# Recognizing a mixed surface on a bacterial DUF4402 protein

A surface that sets aromatic and aliphatic side chains among polar loops poses two chemical problems at once. A partner must cover the nonpolar groups, and it must leave their polar neighbours either solvated or hydrogen bonded. Here that surface belongs to a bacterial DUF4402 domain-containing protein, and the partner is a 93-residue minibinder that meets it with strands and loops. All structures and binding outcomes come from computation, not measurement.

Target sequence: MMSASNLVLVQTAVLQPQAFVTIAVDTAYVASQQGQNISHGVYMMDNQVSNGSTNEGQMELSTVVPVGSLIGFNTVPINPGSGDTVIITGFTVSQGSVFGSQGYPQQQPPIGTEPVGAYWIGQAMNVGHQTYQIQIKVTVGQLRPISYYVNWDPFITAK

Starting binder sequence: DSRSVEIESDRPLVIARYTLSDADGDFVVPAVLLVQLDEDGKIANALLFILPDDGIVVYLLPDLVEQFDDLEDVIDEVDEILRAFFDEERRRQ

Structure prediction before any mutation:
Amino acid sequence: MMSASNLVLVQTAVLQPQAFVTIAVDTAYVASQQGQNISHGVYMMDNQVSNGSTNEGQMELSTVVPVGSLIGFNTVPINPGSGDTVIITGFTVSQGSVFGSQGYPQQQPPIGTEPVGAYWIGQAMNVGHQTYQIQIKVTVGQLRPISYYVNWDPFITAK
Amino acid sequence: DSRSVEIESDRPLVIARYTLSDADGDFVVPAVLLVQLDEDGKIANALLFILPDDGIVVYLLPDLVEQFDDLEDVIDEVDEILRAFFDEERRRQ
């Protein structure tokens, strides 16, 4: 059984996402809470409202894409001049029916001057609905940077 | 043509969710505005995300921060920006 062929679907030079999810983070708020019990300060949005996405601008975005879609995930601090950074460190927990092992989101080279980890691509391999967990690393401060890890569980539906 | 906006205060951040559509609902442009307030309640930063089907367009709005002291004026100016975007996108269709 050859397993190397499943990497072809994420070659960025050939395949580009048409679905995008942006994660905007209030890094000062996250730091004020020391990364604990974050229920505010993370705002998700996508370009899939016409396909049925809901909760635009909320922490637990509910994205709807056609099955087979590549989905680009990017992070931004809400104050880009702050020097704070936000990266995705992984996707876990409800790794299941929609992404599956073949479409599990993978870290990509950064776009422009963004840090490594600010851009990821997954693929909706299966019809269905699932929760999934995103973990981010929020780094605040330039002289004495401090990092916090935040995770939460948005939704994805593939139709 | 129609326009709706929902405003939520998640202090120190304000979220405005916009939806612009034509009369038939055939052409819809959603948007999200994030406004960060300082400790005095003044605008410290504003980001506008426009969410057409073909991508996400992000505007950094430093001119709004310098021009307007209160949130209501920023929301009104964003309405004008969104109307211009909507009209241009509809013309391209």
């Amino acid at each position: 059984m050859m397993s190397a062929s499943n990497l072809v679907l994420v070659q960025t030079a050939v395949l580009q996402p048409q679905a995008f999810v942006t994660i905007a983070v209030d890094t000062a708020y996250v730091a004020s809470q020391q990364g604990q019990n974050i229920s505010h300060g993370v705002y998700m949005m996508d370009n899939q409202v016409s396909n049925g996405s809901t909760n635009e601008g909320q922490m637990e975005l509910s994205t709807v894409v056609p099955v087979g879609s590549l989905i680009g995930f990017n992070t931004v601090p809400i104050n880009p001049g702050s020097g704070d950074t936000v990266i995705i460190t992984g996707f876990t927990v409800s790794q299941g029916s929609v992404f599956g092992s073949q479409g599990y989101p993978q870290q990509q080279p950064p776009i422009g001057t963004e840090p490594v980890g600010a851009y990821w691509i997954g693929q909706a391999m299966n019809v269905g609905h699932q929760t999934y967990q995103i973990q981010i690393k929020v780094t605040v401060g330039q002289l004495r940077p401090i990092s916090y890890y935040v995770n939460w569980d948005p939704f994805i539906t593939a139709k | 043509d129609s326009r709706s906006v929902e405003i939520e205060s998640d202090r120190p951040l304000v979220i405005a969710r916009y939806t612009l559509s034509d009369a038939d609902g055939d052409f819809v442009v959603p948007a999200v505005l994030l406004v960060q307030l300082d400790e005095d309640g003044k605008i410290a930063n504003a980001l506008l995300f426009i969410l057409p089907d073909d991508g996400i367009v992000v505007y950094l709005l430093p001119d709004l921060v310098e021009q307007f002291d209160d949130l209501e004026d920023v929301i009104d100016e964003v309405d004008e920006i969104l109307r211009a975007f909507f009209d241009e996108e509809r013309r391209r269709q």

Each design makes a substitution in the baseline, the best binder so far.

## Design 1: I56N

I56N puts an amide on the binder's fifth strand, where Ile56 rests against target Phe20 and Asp46. The resulting binder is predicted to underperform the baseline and is set aside. Asn56 keeps the Phe20 contact and hydrogen bonds to target Thr22, but leaves Asp46. The new bond probably does not repay the loss of nonpolar surface beside an aromatic ring.

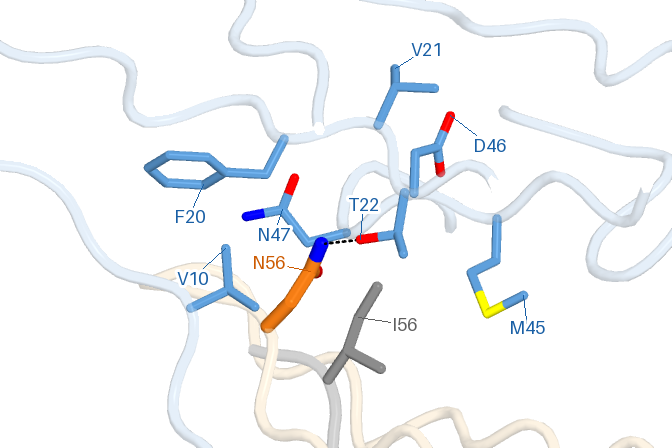
I56N, with the old side chain in gray, the new one in orange, and target residues including Phe20, Thr22 and Asp46 in blue. Dashes in these pictures mark polar contacts in a single prediction; the text follows the consensus of the predictions, so the two can differ.

## Design 2: L51V

Binder Leu51 reaches from a loop to target Met45, and L51V shortens it. The calculation predicts much weaker binding, so leucine stays. Val51 touches target Asp46 and Asn47 as well as Met45, while contacts shift elsewhere, with binder Gln36 leaving target Ile78. Leucine's reach may allow a fit that the shorter, β-branched valine cannot reproduce, despite having more neighbours.

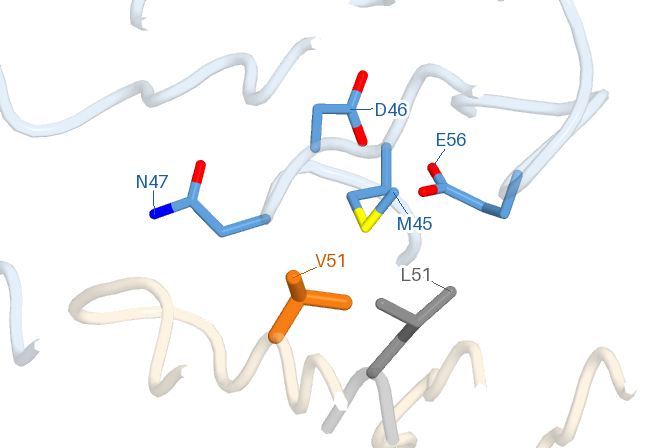
L51V beside target Met45, Asp46, Asn47 and Glu56.

## Design 3: R17E

R17E reverses a charge on the binder's second strand, where Arg17 only grazes target Glu56 and Gln58. The variant is expected to bind less tightly and is dropped. Glu17 finds no lasting partner, and binder Asp10, Leu13 and Ile15 lose their interactions with target Tyr43 as binder Pro12 and Val14 move against it. Repulsion from Glu56 may drive this shift.

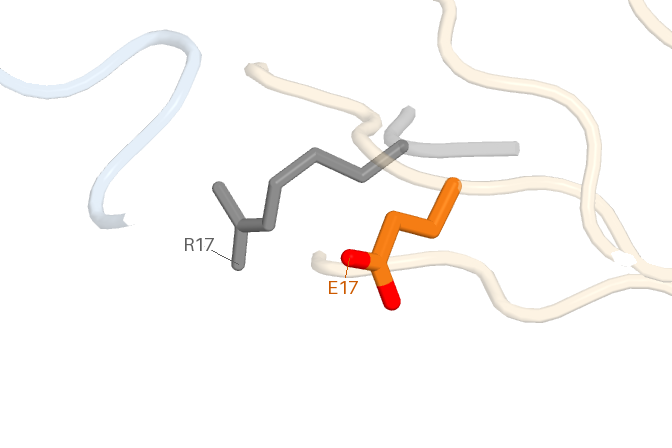
R17E, with the old binder laid onto the new pose and no target residue close enough to draw.

## Design 4: D10L

On the binder's first strand, Asp10 lies against target His40 and hydrogen bonds to target Tyr43. The D10L substitution compromises predicted affinity, and aspartate is retained. Leu10 still meets His40, but its hydrocarbon side chain cannot accept a hydrogen bond. Losing the polar link to Tyr43 is the likely cost.

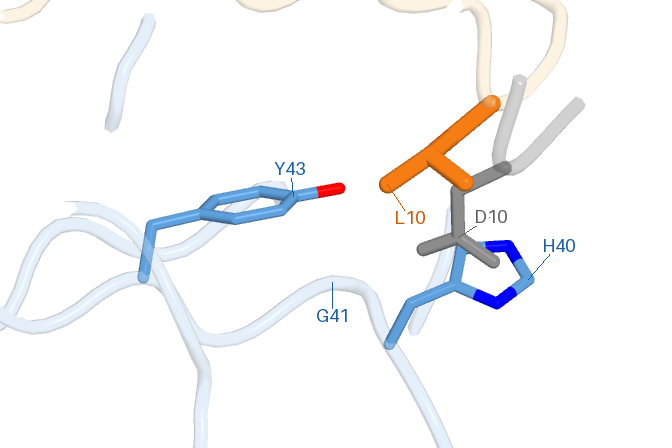
D10L with target His40, Gly41 and Tyr43.

## Design 5: F49K

F49K places lysine on the binder's fourth strand, where Phe49 covers target Thr22, Ala24 and Met45. Relative to the baseline, the computed outcome is a large loss, and the substitution is rejected. No reliable bound arrangement emerges, so the lysine's contacts are unknown. Plausibly, this largely nonpolar patch suits a broad ring and offers nothing to compensate a buried charge.

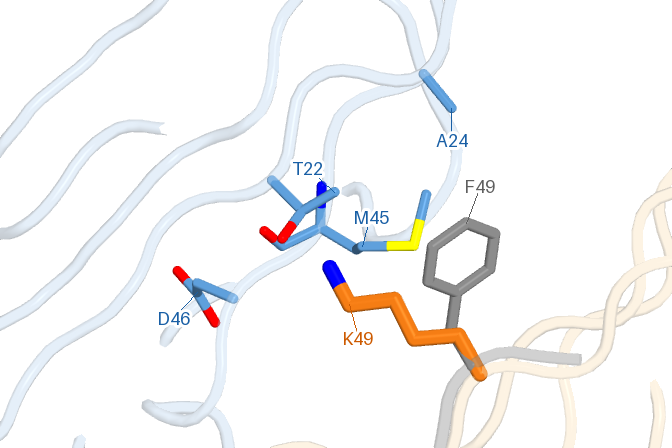
F49K laid onto the earlier design's pose, near target Thr22, Ala24, Met45 and Asp46.

## Design 6: L13K

Leu13, on the binder's second strand, leans on target Tyr43. Carrying L13K, the binder falls short of the baseline in predicted binding and is not kept. Lys13 leaves Tyr43 for a salt bridge with target Asp26, and binder Asp10 loses its hold on target His40 and Tyr43. The ion pair appears to be worth less than the interactions it displaces.

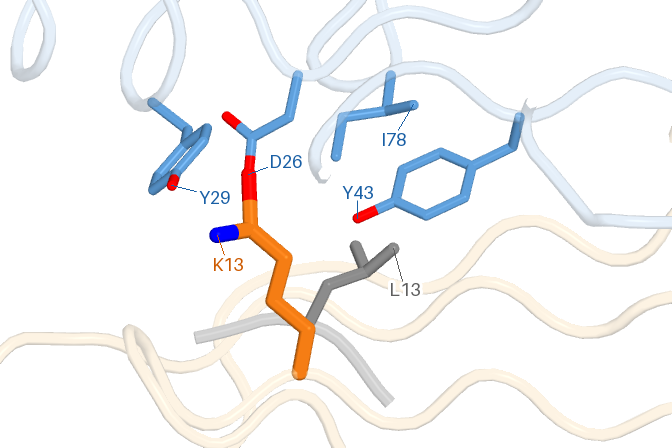
L13K among target Asp26, Tyr29, Tyr43 and Ile78.

## Design 7: P52Q

P52Q replaces a binder loop proline that brushes target Asn47. Modelling predicts weaker binding, so proline remains. Gln52 has equally little contact with Asn47, but binder Leu51 picks up target Asp46 and Glu56 while binder Phe49 loses target Ala24. The direct contact does not explain the result; proline may help by restraining the loop's backbone.

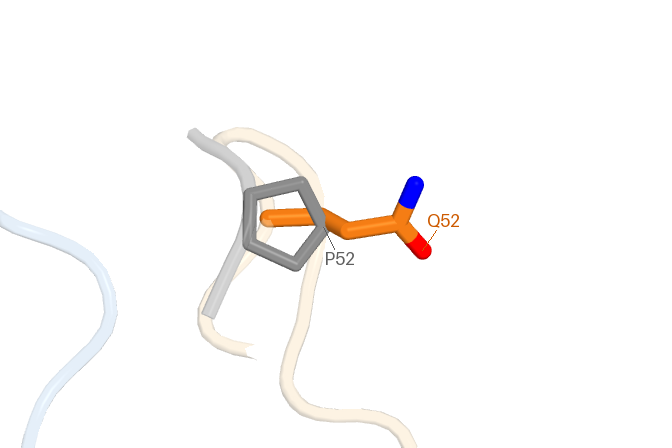
P52Q, with no target residue near enough to be drawn.

## Design 8: L13V

L13V trims the binder leucine that lies against target Tyr43, keeping it nonpolar. The variant is expected to bind more tightly and becomes the baseline. Val13 touches both Tyr43 and target Ile78. Nearby, binder Glu8 gains a hydrogen bond to target Gln58, while binder Asp10 bonds to the backbone of target Gly41 and settles against Tyr43. Compact and well suited to a strand, valine may let this region seat more closely.

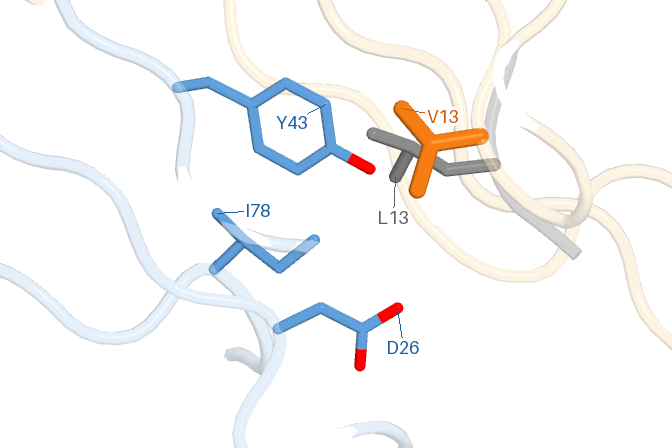
L13V with target Asp26, Tyr43 and Ile78.

## Design 9: R11T

Binder Arg11 sits in a loop and makes a backbone hydrogen bond to target His40. The R11T substitution leaves predicted affinity about the same and is not adopted. Thr11 rests on His40, and binder Pro12 gains contact with target Tyr29 and His40, but binder Asp10 loses its hydrogen bonds to target Gly41 and Tyr43. These changes may roughly cancel.

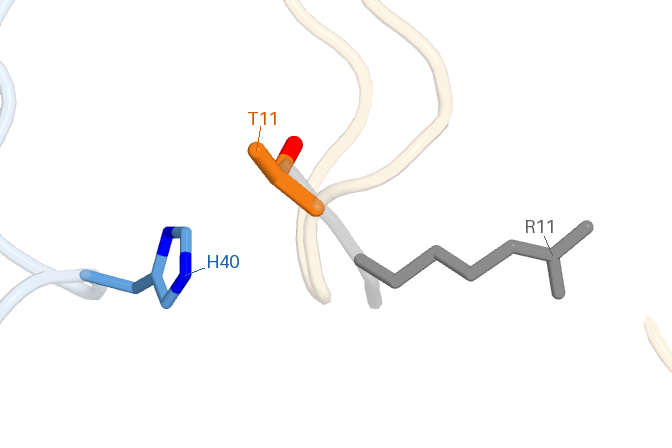
R11T beside target His40.

## Design 10: V58Q

V58Q alters a valine on the binder's fifth strand that has no persistent contact with the target. The computed outcome is a wash, and the baseline stands. The longer glutamine only skims target Val76, which suggests that the position is too peripheral for this exchange to matter.

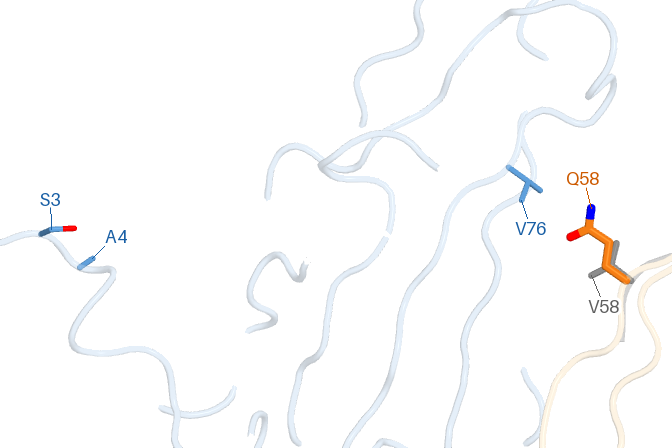
V58Q near target Ser3, Ala4 and Val76.

## Design 11: E8S

Glu8, on the binder's first strand, hydrogen bonds to target Gln58. With E8S, the binder roughly matches the baseline in predicted binding, and glutamate stays. Ser8 scarcely reaches Gln58, while binder Asp10 adds a backbone hydrogen bond to target Tyr43. Either the original bond contributes little or the new one may offset its loss.

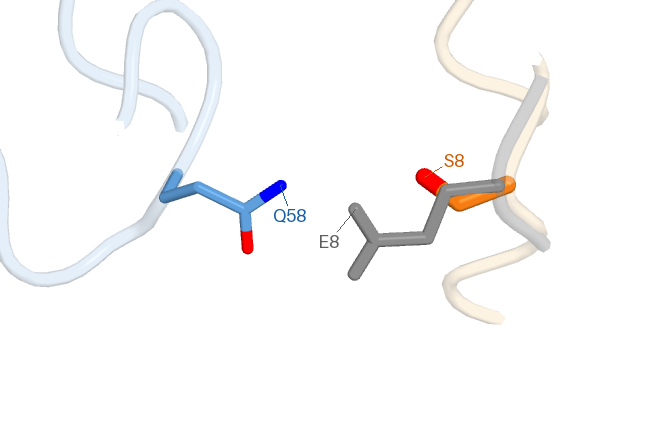
E8S next to target Gln58.

## Design 12: D53A

D53A removes a carboxylate from a binder loop, where Asp53 hydrogen bonds to target Ser50 and, through its backbone, to target Asn47. The calculation predicts essentially unchanged binding, so the baseline holds. Ala53 keeps the backbone bond and loses the link to Ser50. That link probably adds little, perhaps because water can replace it.

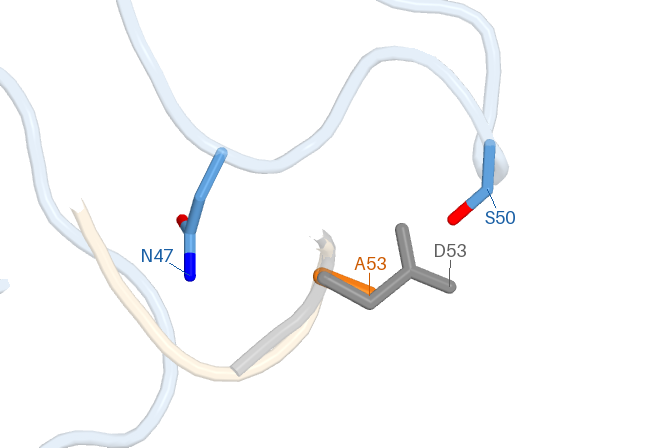
D53A with target Asn47 and Ser50.

## Design 13: V13A

Binder Val13 contacts target Tyr43 and Ile78, and V13A reduces its side chain to a methyl group. The variant is expected to bind less tightly, so valine is kept. Ala13 hardly reaches Tyr43 and loses Ile78, while binder Ile15 parts from target Gly57. Together with the leucine and lysine results, this suggests a preference for a nonpolar group of intermediate size.

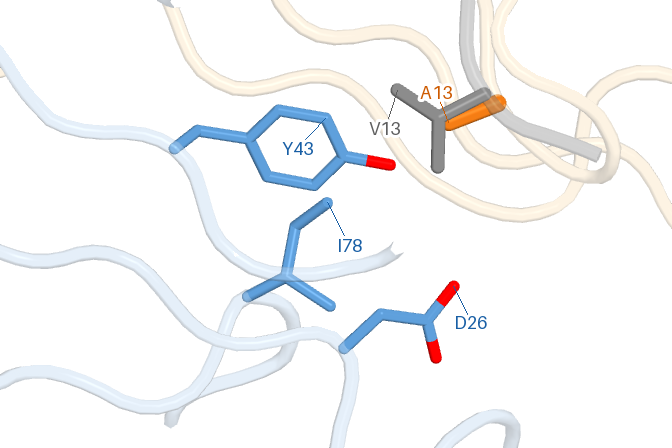
V13A among target Asp26, Tyr43 and Ile78.

## Design 14: D53H

D53H introduces an imidazole where binder Asp53 bonds to target Asn47 and Ser50. The substitution spares predicted affinity without improving it, and is not carried forward. Like alanine, His53 retains only the backbone bond to Asn47, so the position seems to have room for a ring but no particular use for one.

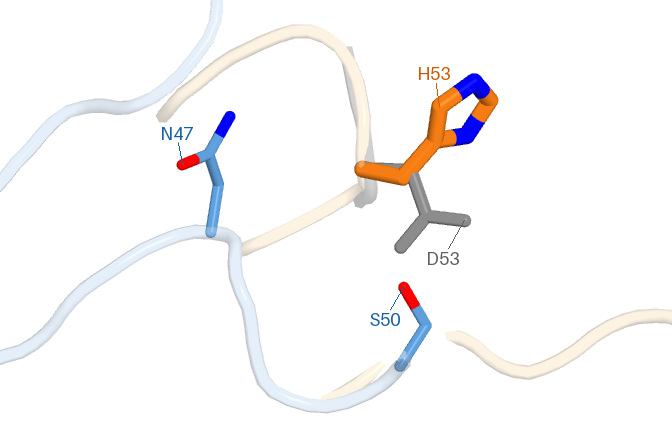
D53H beside target Asn47 and Ser50.

## Design 15: D53E

D53E lengthens the same binder aspartate, the partner of target Asn47 and Ser50, while keeping its charge. Against the baseline, the modelled outcome is neither gain nor loss, and aspartate remains. Glu53 preserves both hydrogen bonds and also lies against Ser50. Because alanine, histidine and glutamate fare alike, any contribution here probably comes from the backbone.

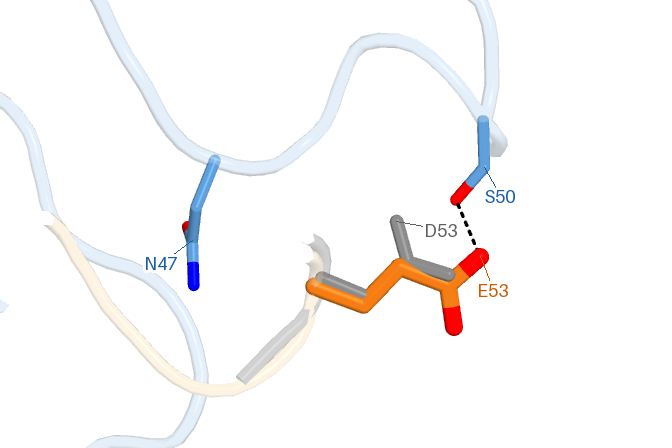
D53E near target Asn47 and Ser50.

## Design 16: D54T

Next along the binder loop, Asp54 makes only glancing contact with target Asn47. The binder carrying D54T is predicted to perform about as well as the baseline, which stays in place. Thr54 lightly touches target Phe20 and Asn47, apparently too loosely for its methyl group or the lost charge to matter.

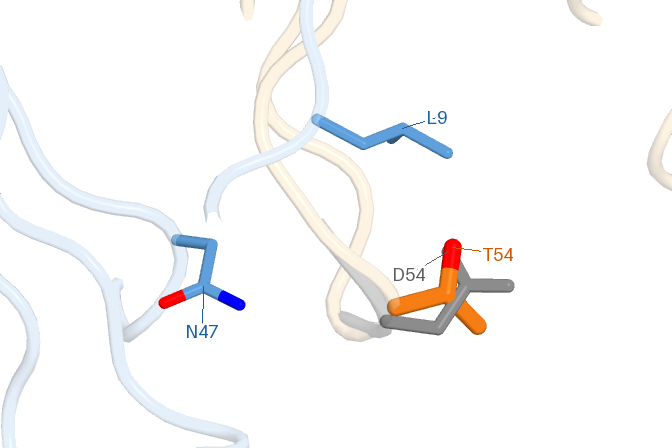
D54T with target Leu9 and Asn47.

## Design 17: L47S

L47S puts a small polar residue on the binder's fourth strand, where Leu47 sits against target Ile78. Modelling predicts little change in binding, and leucine is retained. Ser47 gives up the nonpolar contact and hydrogen bonds to the backbone of Ile78. These ways of engaging the same residue appear to have similar value.

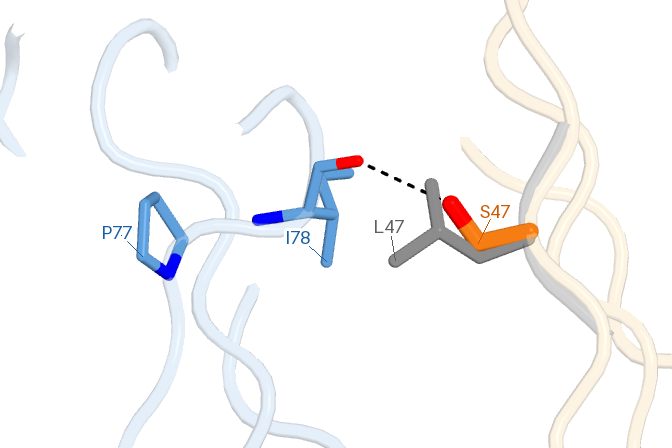
L47S beside target Pro77 and Ile78.

## Design 18: P12D

P12D exchanges a binder loop proline, in faint contact with target Asp26, for aspartate. The variant is expected to bind more tightly and becomes the baseline. Asp12 lies near the like charge of Asp26, and binder Asn45 loses its bond to the backbone of target Ile78. However, binder Arg11 now forms a salt bridge with Asp26 and lies against target Tyr29 and His40. Removing proline's constraint may let the loop place this arginine well enough to outweigh those costs.

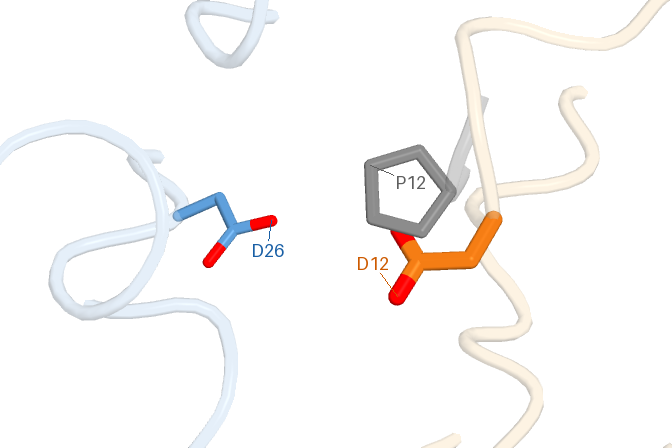
P12D next to target Asp26.

## What the target asks of a binder

The best design combines L13V and P12D, and its predicted binding is far better than that of the starting binder.

Final binder sequence: DSRSVEIESDRDVVIARYTLSDADGDFVVPAVLLVQLDEDGKIANALLFILPDDGIVVYLLPDLVEQFDDLEDVIDEVDEILRAFFDEERRRQ

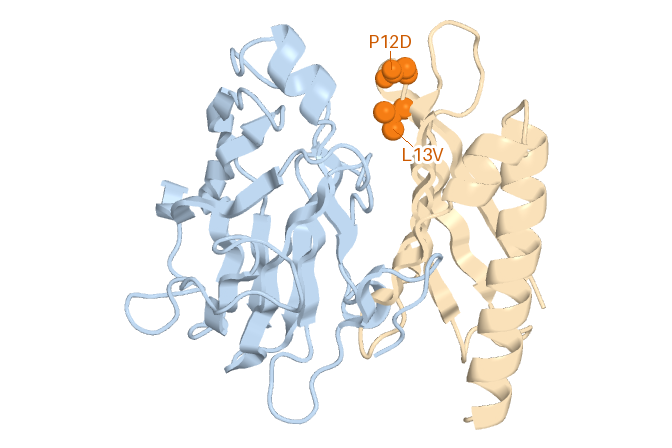
The whole final complex, with the target in pale blue, the binder in pale orange and side chains that differ from the start as orange spheres.

The predictions favor nonpolar cover for target Met45 and Phe20, supplied by the binder's aromatic Phe49 and aliphatic Leu51 and Ile56. Around target Tyr43, they favor a compact valine at binder position 13 and a hydrogen bond acceptor such as aspartate at position 10. They also favor aspartate over proline at binder position 12, apparently because it lets Arg11 engage target Asp26, Tyr29 and His40.

On the binder, the predictions argue against lysine at 13 or 49, alanine at 13, leucine at 10, valine at 51 and asparagine at 56. Glutamate at 17 and glutamine at 52 are also disfavored, although the residues they replace make little direct contact. Binder positions 8, 47, 53, 54 and 58 tolerate the substitutions tried. Position 11 accepts threonine while Pro12 is present, but that tolerance may not hold once its arginine forms the modelled salt bridge.